# Reshaping a minibinder for an anti-sigma factor antagonist

The starting design is an 80-residue helical minibinder set against an anti-sigma factor antagonist from Bacillota.

Target sequence, possibly one domain of the protein: MPLTVKKQGEKLVASIRGDIDHHSALALRNAIDEAISRFRSKTLVLDFSEVTFMDSSGVGLVLGRYRNICAYGGELELRGLSLRHMKIMKLSGIEKIAKIKGGEENVKAAK

Starting binder sequence: SDEEEDEEVEERLERLIAKLRSQKGEVEEEIFDEYAELVEKAQRIIERLLASGDEERADEFIELLRELKRELVKALRRSR

Here is the predicted structure of the unmutated complex.
């Protein structure tokens, strides 16, 4: 599964790789939910830096995980969103429920 | 037609808003999927209507979308 979940201090970091679509989102939901339940960390981090494609299923993934981490009194952070994926999240109001960090593209300097 | 499809999305928005207002427990996962789809569709409709100069109809969708977002956040906070 293109998902790595590891505890980093008080944060639970779920690093997603590849595509987020209707089919992959189900497996991601289940795996992340199991980790949330098991570790009950104060902060869930969803790291999108290796996500190649994301449709609106990514919004559902985020909303559901927000609901779940908040049930344990925790909070949600999103990292590594591309500018394109950041726009999708902001259009859906995700910034009202989660901290969004990163998402800047590195522009190579031309000589 | 575009008008028939827009009306279908409008009806779906209204139904989801009503469902979220009446939500008493945990928000189900399928509601998040419906929300995400409708936000995307509504935004596309708004963009098309503005491009064609139909600002009044676009404003109707803008207001529905604002209401939907507000109701989702309220429902999430009620569920804990």
């Amino acid at each position: 599964m293109p998902l790595t979940v590891k505890k980093q201090g008080e944060k639970l970091v779920a690093s997603i790789r590849g595509d987020i679509d209707h089919h992959s989102a189900l497996a991601l939901r289940n795996a992340i939910d199991e980790a949330i339940s098991r570790f009950r960390s104060k902060t869930l981090v969803l790291d999108f830096s290796e996500v190649t494609f994301m449709d609106s299923s990514g919004v559902g993934l985020v909303l559901g995980r927000y609901r779940n981490i908040c049930a344990y009194g925790g909070e949600l952070e999103l990292r590594g969103l591309s500018l394109r994926h950041m726009k999708i999240m902001k259009l859906s109001g995700i910034e009202k429920i989660a901290k969004i960090k990163g998402g800047e593209e590195n522009v190579k300097a031309a000589k | 037609s575009d008008e028939e499809e827009d009306e279908e999305v409008e009806e779906r928005l209204e139904r989801l808003i009503a469902k979220l207002r009446s939500q008493k427990g945990e928000v189900e996962e399928e509601i998040f999927d419906e929300y995400a789809e409708l936000v995307e569709k509504a935004q596309r409709i708004i963009e098309r209507l503005l491009a064609s100069g139909d600002e009044e109809r676009a404003d109707e969708f803008i207001e529905l979308l604002r209401e939907l977002k507000r109701e989702l956040v309220k429902a999430l906070r009620r569920s804990r």

Every structure here is a computer model, and every effect on binding is predicted from those models rather than measured.

The binder presents helices 2 and 3 to a mostly helical surface. At one end, its acidic Glu26, Glu29 and Asp33 meet a basic patch formed by target Arg29, Arg65 and Arg67. In the middle, binder Phe32, Tyr35 and Leu72 gather around target Leu63. Farther along, binder Val39, Gln43 and Lys69 reach target Leu91 and Ser92.

Each candidate is made from, and compared with, the working design, meaning the best one so far.

## 1. Position 76

Tryptophan in place of Leu76, on helix 3, is predicted to be very harmful. The leucine rests against target Tyr66, whereas the mutant cannot be placed on the target with confidence. The bulky indole may simply be too large for the space.

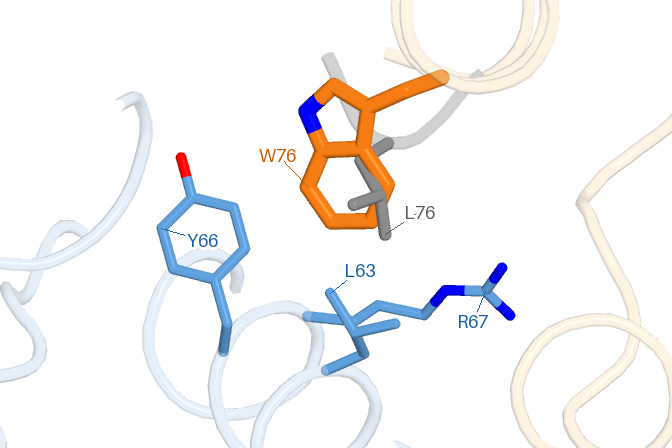
Tryptophan (orange) in place of binder Leu76 (gray), with target Leu63, Tyr66 and Arg67 (blue). Dashes in these pictures mark polar contacts in a single prediction; the text follows the consensus of the predictions, so the two can differ.

## 2. Positions 36 and 69

With serine in place of Ala36 on helix 2 and leucine in place of Lys69 on helix 3, the candidate comes out far behind in the prediction. Serine keeps alanine's contacts with target Ser56 and Val59 and adds a hydrogen bond to the Gly60 backbone. Leucine lies against target Gly93 and Lys96 but cannot make lysine's hydrogen bond to the Leu91 backbone, and binder Val73 loses touch with target Lys96. Either mutation could be responsible.

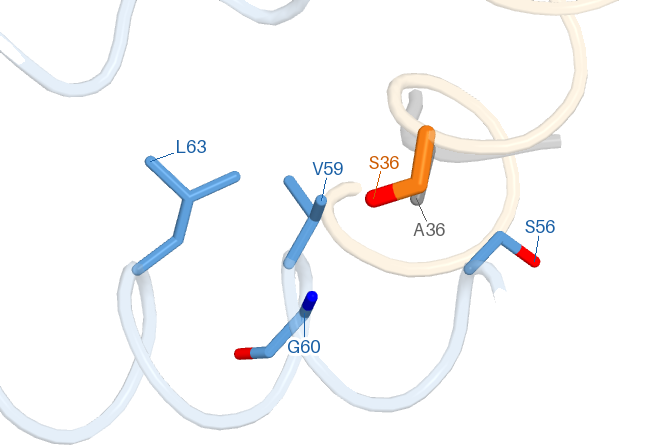
Serine in place of binder Ala36, with target Ser56, Val59, Gly60 and Leu63.

## 3. Position 29

Threonine in place of Glu29, on helix 2, brings a large predicted loss. The glutamate forms salt bridges with target Arg29, Arg65 and Arg67, and without it no reliable binding arrangement emerges. A neutral side chain is probably a poor partner for so much positive charge.

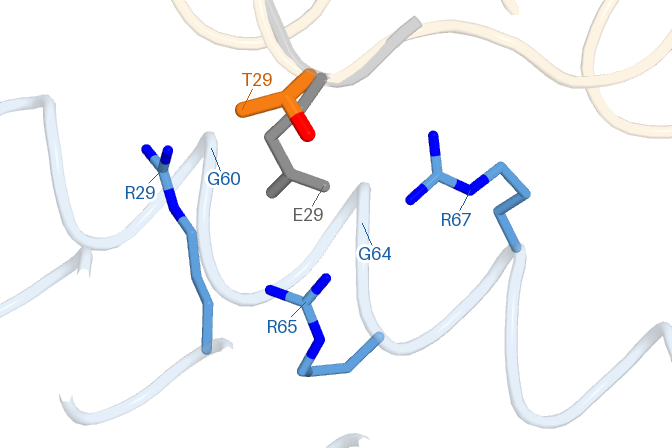
Threonine in place of binder Glu29, overlaid on the working design's pose, with target Arg29, Arg65 and Arg67.

## 4. Positions 37 and 73

Tyrosine in place of Glu37 on helix 2, together with isoleucine in place of Val73 on helix 3, is expected to help. Glu37 has no stable partner, and tyrosine only grazes target Ser56. Valine sits against target Lys96, while isoleucine lightly brushes Lys96 and Ile97. Nearby, binder Glu40 gains a hydrogen bond to target Ser56. These modest changes do not clearly explain the gain or single out either mutation. Both enter the working design.

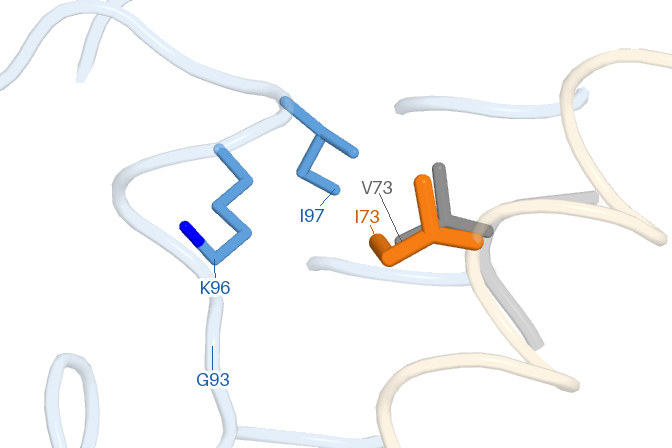
Isoleucine in place of binder Val73, with target Gly93, Lys96 and Ile97.

## 5. Position 32

Asparagine in place of Phe32, on helix 2, makes a poorer predicted binder. The ring spreads across target Leu63, Gly64 and Arg67, while asparagine reaches only Leu63. A glycine leaves room on a helix surface, and a small polar group probably covers this area less well than a hydrophobic one. New contacts elsewhere, including a hydrogen bond from binder Arg77 to the target Lys96 backbone, do not compensate.

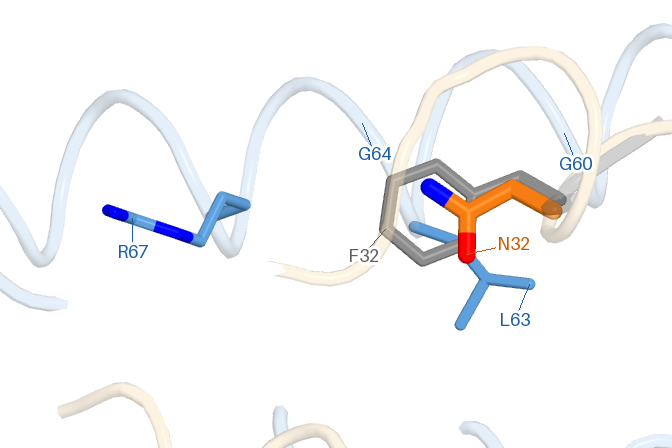
Asparagine in place of binder Phe32, with target Leu63, Gly64 and Arg67.

## 6. Positions 29 and 40

Aspartate in place of Glu29 and isoleucine in place of Glu40, both on helix 2, come out ahead in the prediction. Although shorter, aspartate keeps the negative charge and the salt bridges to target Arg29, Arg65 and Arg67. Isoleucine trades a hydrogen bond with target Ser56 for close packing against it, and binder Val39 now also meets target Leu91. Better packing with the charge pairing intact is a plausible cause, though neither mutation is tested alone. Both are carried forward.

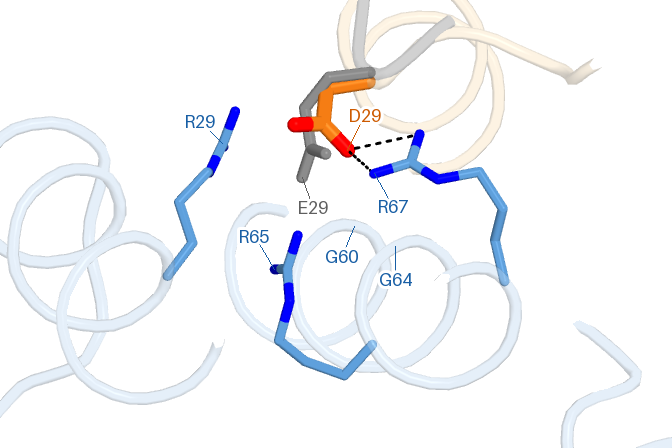
Aspartate in place of binder Glu29, with target Arg29, Arg65 and Arg67.

## 7. Positions 39 and 76

Alanine in place of Val39 on helix 2, paired with serine in place of Leu76 on helix 3, is expected to hurt badly. Alanine hardly reaches valine's partners, target Leu91 and Ser92, and serine gives up leucine's hold on target Tyr66. Binder Ile73 settles against target Ile97, but that apparently cannot offset the hydrophobic surface removed from both helices.

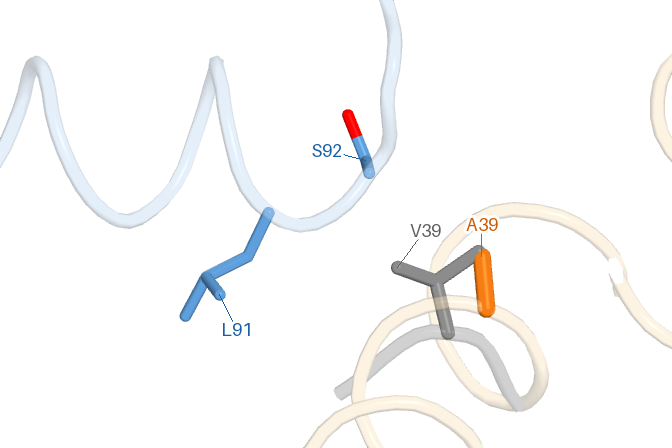
Alanine in place of binder Val39, with target Leu91 and Ser92.

## 8. Position 72

Asparagine in place of Leu72, on helix 3, is predicted to be harmless, with no real gain. Leucine's close contact with target Leu63 becomes a faint one, suggesting that it contributes little, perhaps because binder Phe32 and Tyr35 also cover that residue. The working design keeps leucine.

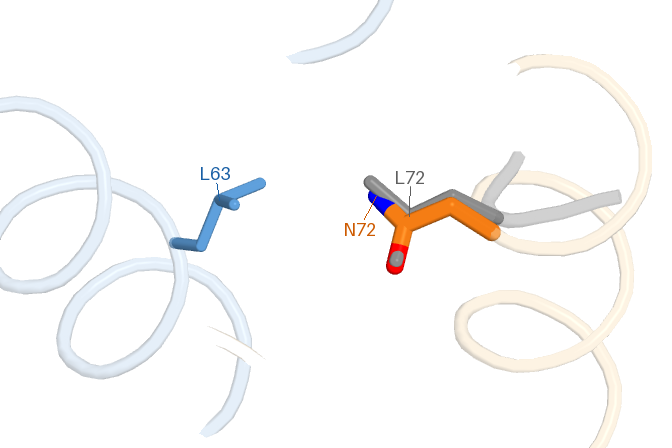
Asparagine in place of binder Leu72, with target Leu63.

## 9. Positions 27 and 29

This candidate has glutamate in place of Val27, in the loop before helix 2, and lysine in place of Asp29. It is a far poorer predicted binder. Lysine puts a positive charge beside target Arg29, replacing aspartate's salt bridges with likely repulsion. The backbone hydrogen bond from position 27 to target Arg67 disappears, as does binder Glu26's grip on that arginine. Binder Glu28 and Ser79 engage it instead, without rescuing the candidate. The charge reversal is a natural suspect, but the loop mutation may share the blame.

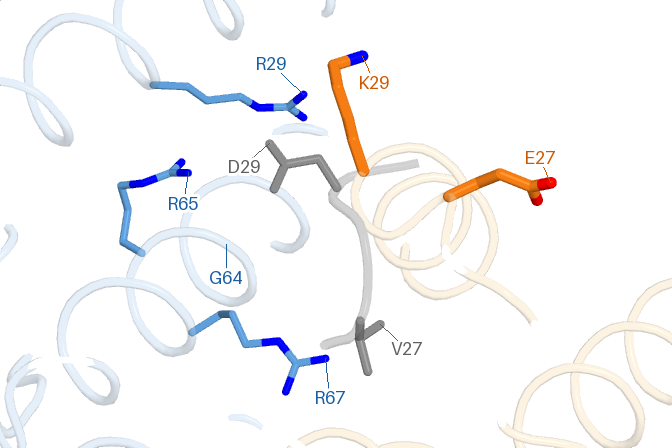
Lysine in place of binder Asp29 and glutamate in place of Val27, with target Arg29, Arg65 and Arg67.

## 10. Position 28

Leucine in place of Glu28, in the same loop, leaves the prediction about level. Both side chains merely skim target Arg67, so removing the charge seems to matter little. Being near a basic patch does not make every acid important. The mutation is not kept.

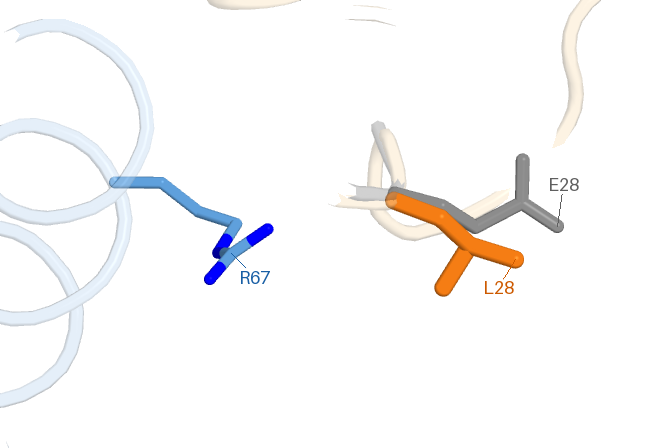
Leucine in place of binder Glu28, with target Arg67.

## 11. Position 72

Lysine in place of Leu72 is predicted to be harmful. Firm contact with target Leu63 gives way to glancing contacts with Leu63, Ser92 and Gly93, and binder Ile73 comes away from target Lys96. Since asparagine is tolerated here, losing leucine is unlikely to be the whole cause. A long, charged side chain probably fits poorly beside the hydrophobic center.

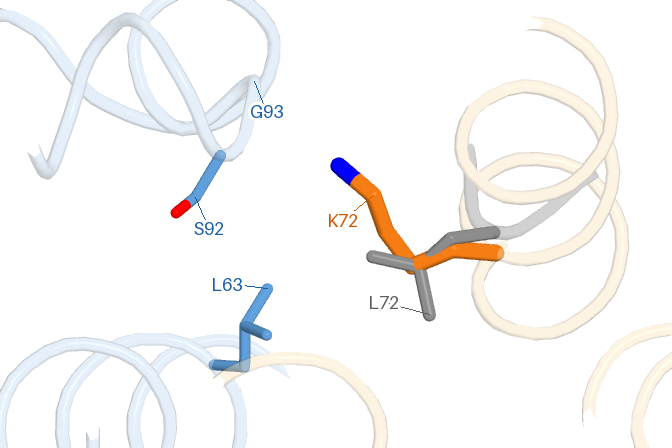
Lysine in place of binder Leu72, with target Leu63, Ser92 and Gly93.

## 12. Positions 32 and 40

Methionine in place of Phe32 and threonine in place of Ile40 together give a large predicted loss. Methionine still reaches target Leu63, Gly64 and Arg67. Threonine, however, scarcely meets isoleucine's partner, target Ser56, and binder Val39 loses target Leu91. The lost contacts point toward position 40, though a flexible methionine may also be an imperfect substitute for a rigid ring.

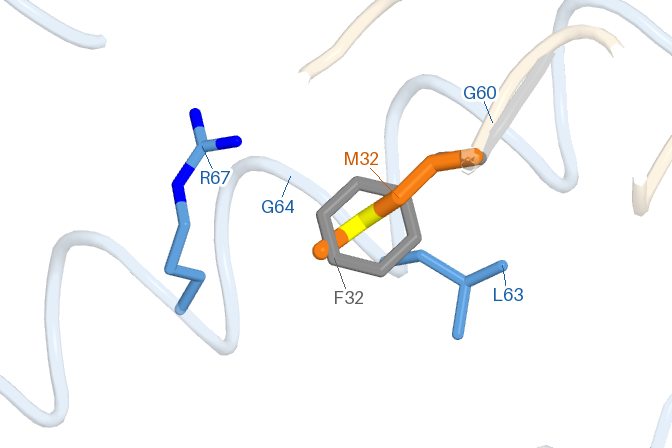
Methionine in place of binder Phe32, with target Leu63, Gly64 and Arg67.

## 13. Positions 32 and 76

With leucine in place of Phe32 and methionine in place of Leu76, predicted binding is essentially unchanged. Leucine retains target Leu63 but not Gly64 or Arg67, while methionine keeps target Tyr66 and adds Arg67. Binder Asp29 loses its salt bridge to target Arg65. Both sites may accept other hydrophobic residues, or one mutation may offset the other. Neither is adopted.

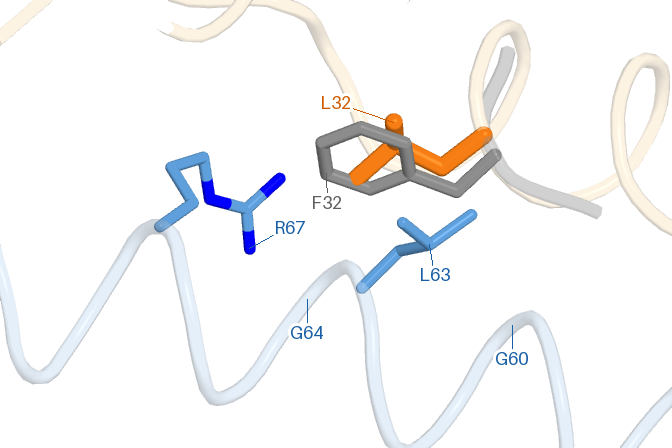
Leucine in place of binder Phe32, with target Leu63, Gly64 and Arg67.

## 14. Positions 37 and 69

Tryptophan in place of Tyr37 and phenylalanine in place of Lys69 are expected to hurt considerably. Position 37 still only grazes target Ser56. Phenylalanine lies against target Gly93 and Lys96 but lacks lysine's hydrogen bond to the Leu91 backbone. Binder Ile73 loses target Lys96, and the salt bridges from binder Glu26 to target Arg67 and from binder Asp29 to target Arg29 break. As in candidate 2, hydrophobic contact seems a poor exchange for lysine, though a second mutation again clouds the reading.

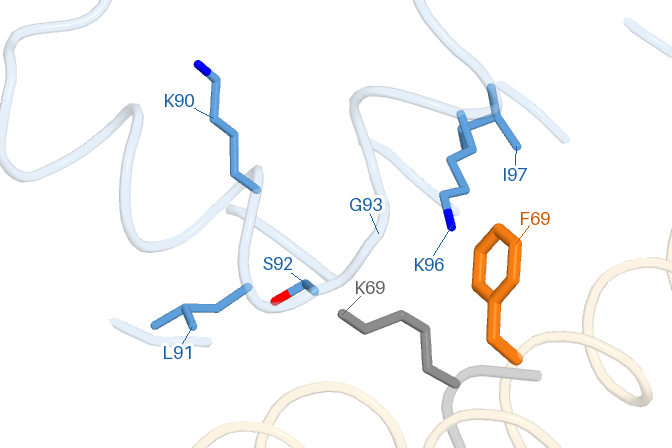
Phenylalanine in place of binder Lys69, with target Leu91, Gly93 and Lys96.

## 15. Position 69

Histidine in place of Lys69, on its own, comes out far behind in the prediction. It brushes target Ser92 and Gly93 and misses the hydrogen bond to Leu91. Binder Val39 also loses target Leu91, and binder Asp29 its bridge to target Arg29. This isolates the lysine's importance. Its long reach and charged amine probably suit a backbone carbonyl near the end of a target helix, an interaction that none of the replacements reproduces.

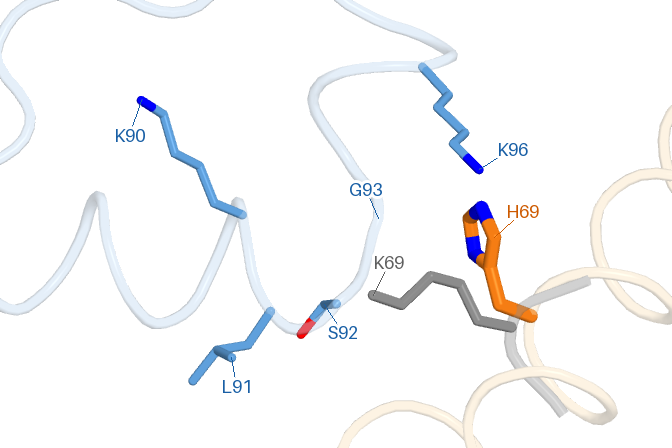
Histidine in place of binder Lys69, with target Leu91, Ser92 and Gly93.

## 16. Positions 39 and 43

Proline in place of Val39 and arginine in place of Gln43, both on helix 2, are predicted to be very harmful. Valine and glutamine normally share target Leu91, with valine also meeting Ser92, but the candidate has no trustworthy placement from which to read contacts. Proline may distort the helix, and a cost from the larger, charged arginine cannot be excluded.

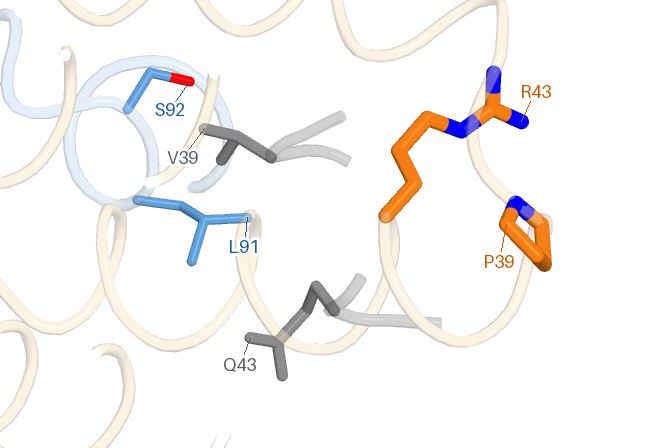
Proline in place of binder Val39 and arginine in place of Gln43, overlaid on the working design's pose, with target Leu91 and Ser92.

## 17. Position 36

Glycine in place of Ala36 yields a predicted gain. Without the methyl group, contact with target Ser56 and Val59 fades, but neighboring binder Tyr35 now rests against target Val59. Glycine usually destabilizes a helix, yet here the extra room may let the surfaces fit together better. The mutation joins the working design.

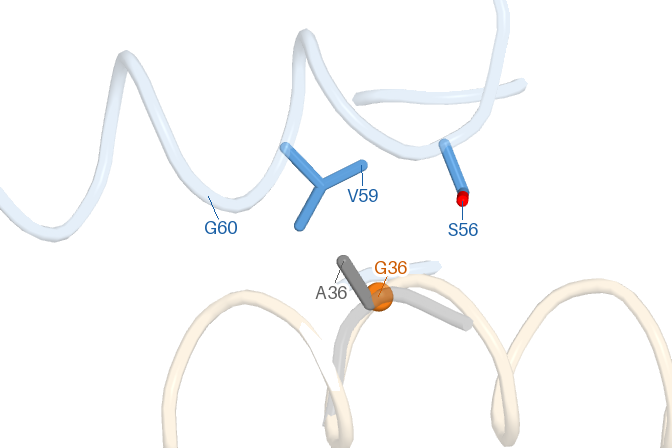
Glycine in place of binder Ala36, with target Ser56, Val59 and Gly60.

## 18. Position 28

Arginine in place of Glu28 is expected neither to help nor to hurt. Like glutamate, it makes only marginal contact with target Arg67, while within the binder the like charges of Asp29 and Asp33 draw close. Acidic, hydrophobic and basic residues all fare similarly at this loop position, suggesting that it is peripheral. Glutamate stays.

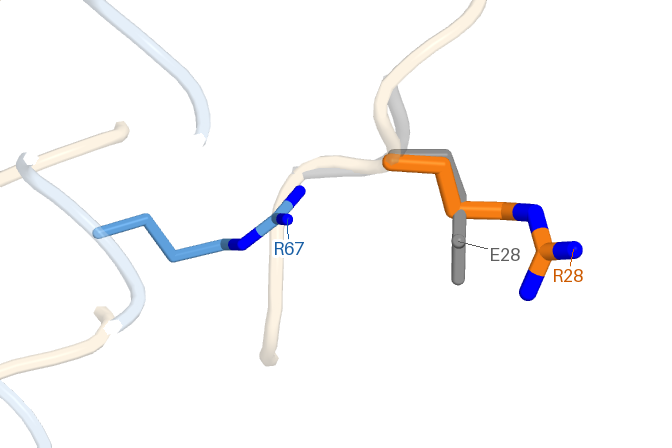
Arginine in place of binder Glu28, with target Arg67.

## The resulting design and what the target favors

The best design overall is candidate 17, a far better predicted binder than the start, with a confidently modelled interface. It carries aspartate in place of Glu29, glycine in place of Ala36, tyrosine in place of Glu37, and isoleucine in place of both Glu40 and Val73.

Final binder sequence: SDEEEDEEVEERLERLIAKLRSQKGEVEDEIFDEYGYLVIKAQRIIERLLASGDEERADEFIELLRELKRELIKALRRSR

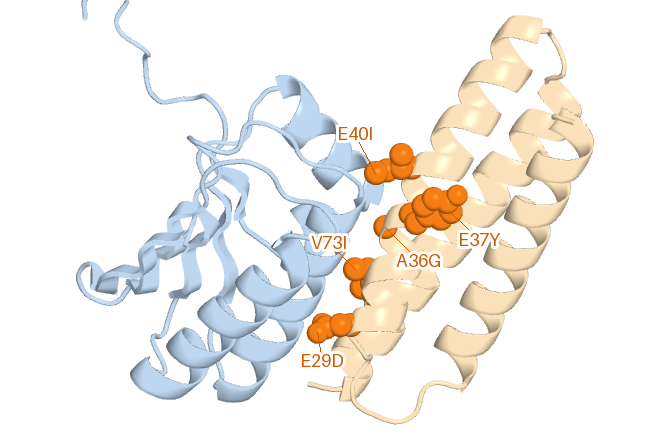
The whole final complex, with the target pale blue, the binder pale orange and side chains that differ from the start as orange spheres.

At the target's arginine patch, the predictions favor negative charge: aspartate or glutamate at binder position 29, accompanied in the models by Glu26 and Asp33. Over target Leu63 and Tyr66, they favor hydrophobic side chains, namely binder Phe32 and Leu76, with leucine and methionine tolerated there as a pair. Binder Tyr35, never varied, adds central packing and a hydrogen bond to the target Ser92 backbone.

Around target Leu91, the predictions favor keeping binder Lys69 for its backbone hydrogen bond, with Val39 and Gln43 alongside. Opposite target Ser56 and Val59, they favor glycine at binder position 36. Support for binder Tyr37, Val39, Ile40, Gln43 and Ile73 comes only from paired mutations.

Binder position 28 is permissive, and position 72 accepts asparagine as well as leucine. The predictions argue against removing the acid at 29, a small polar residue at 32, replacing Lys69, lysine at 72 and tryptophan at 76. Less directly, they also discourage alanine or proline at 39, threonine at 40 and serine at 76.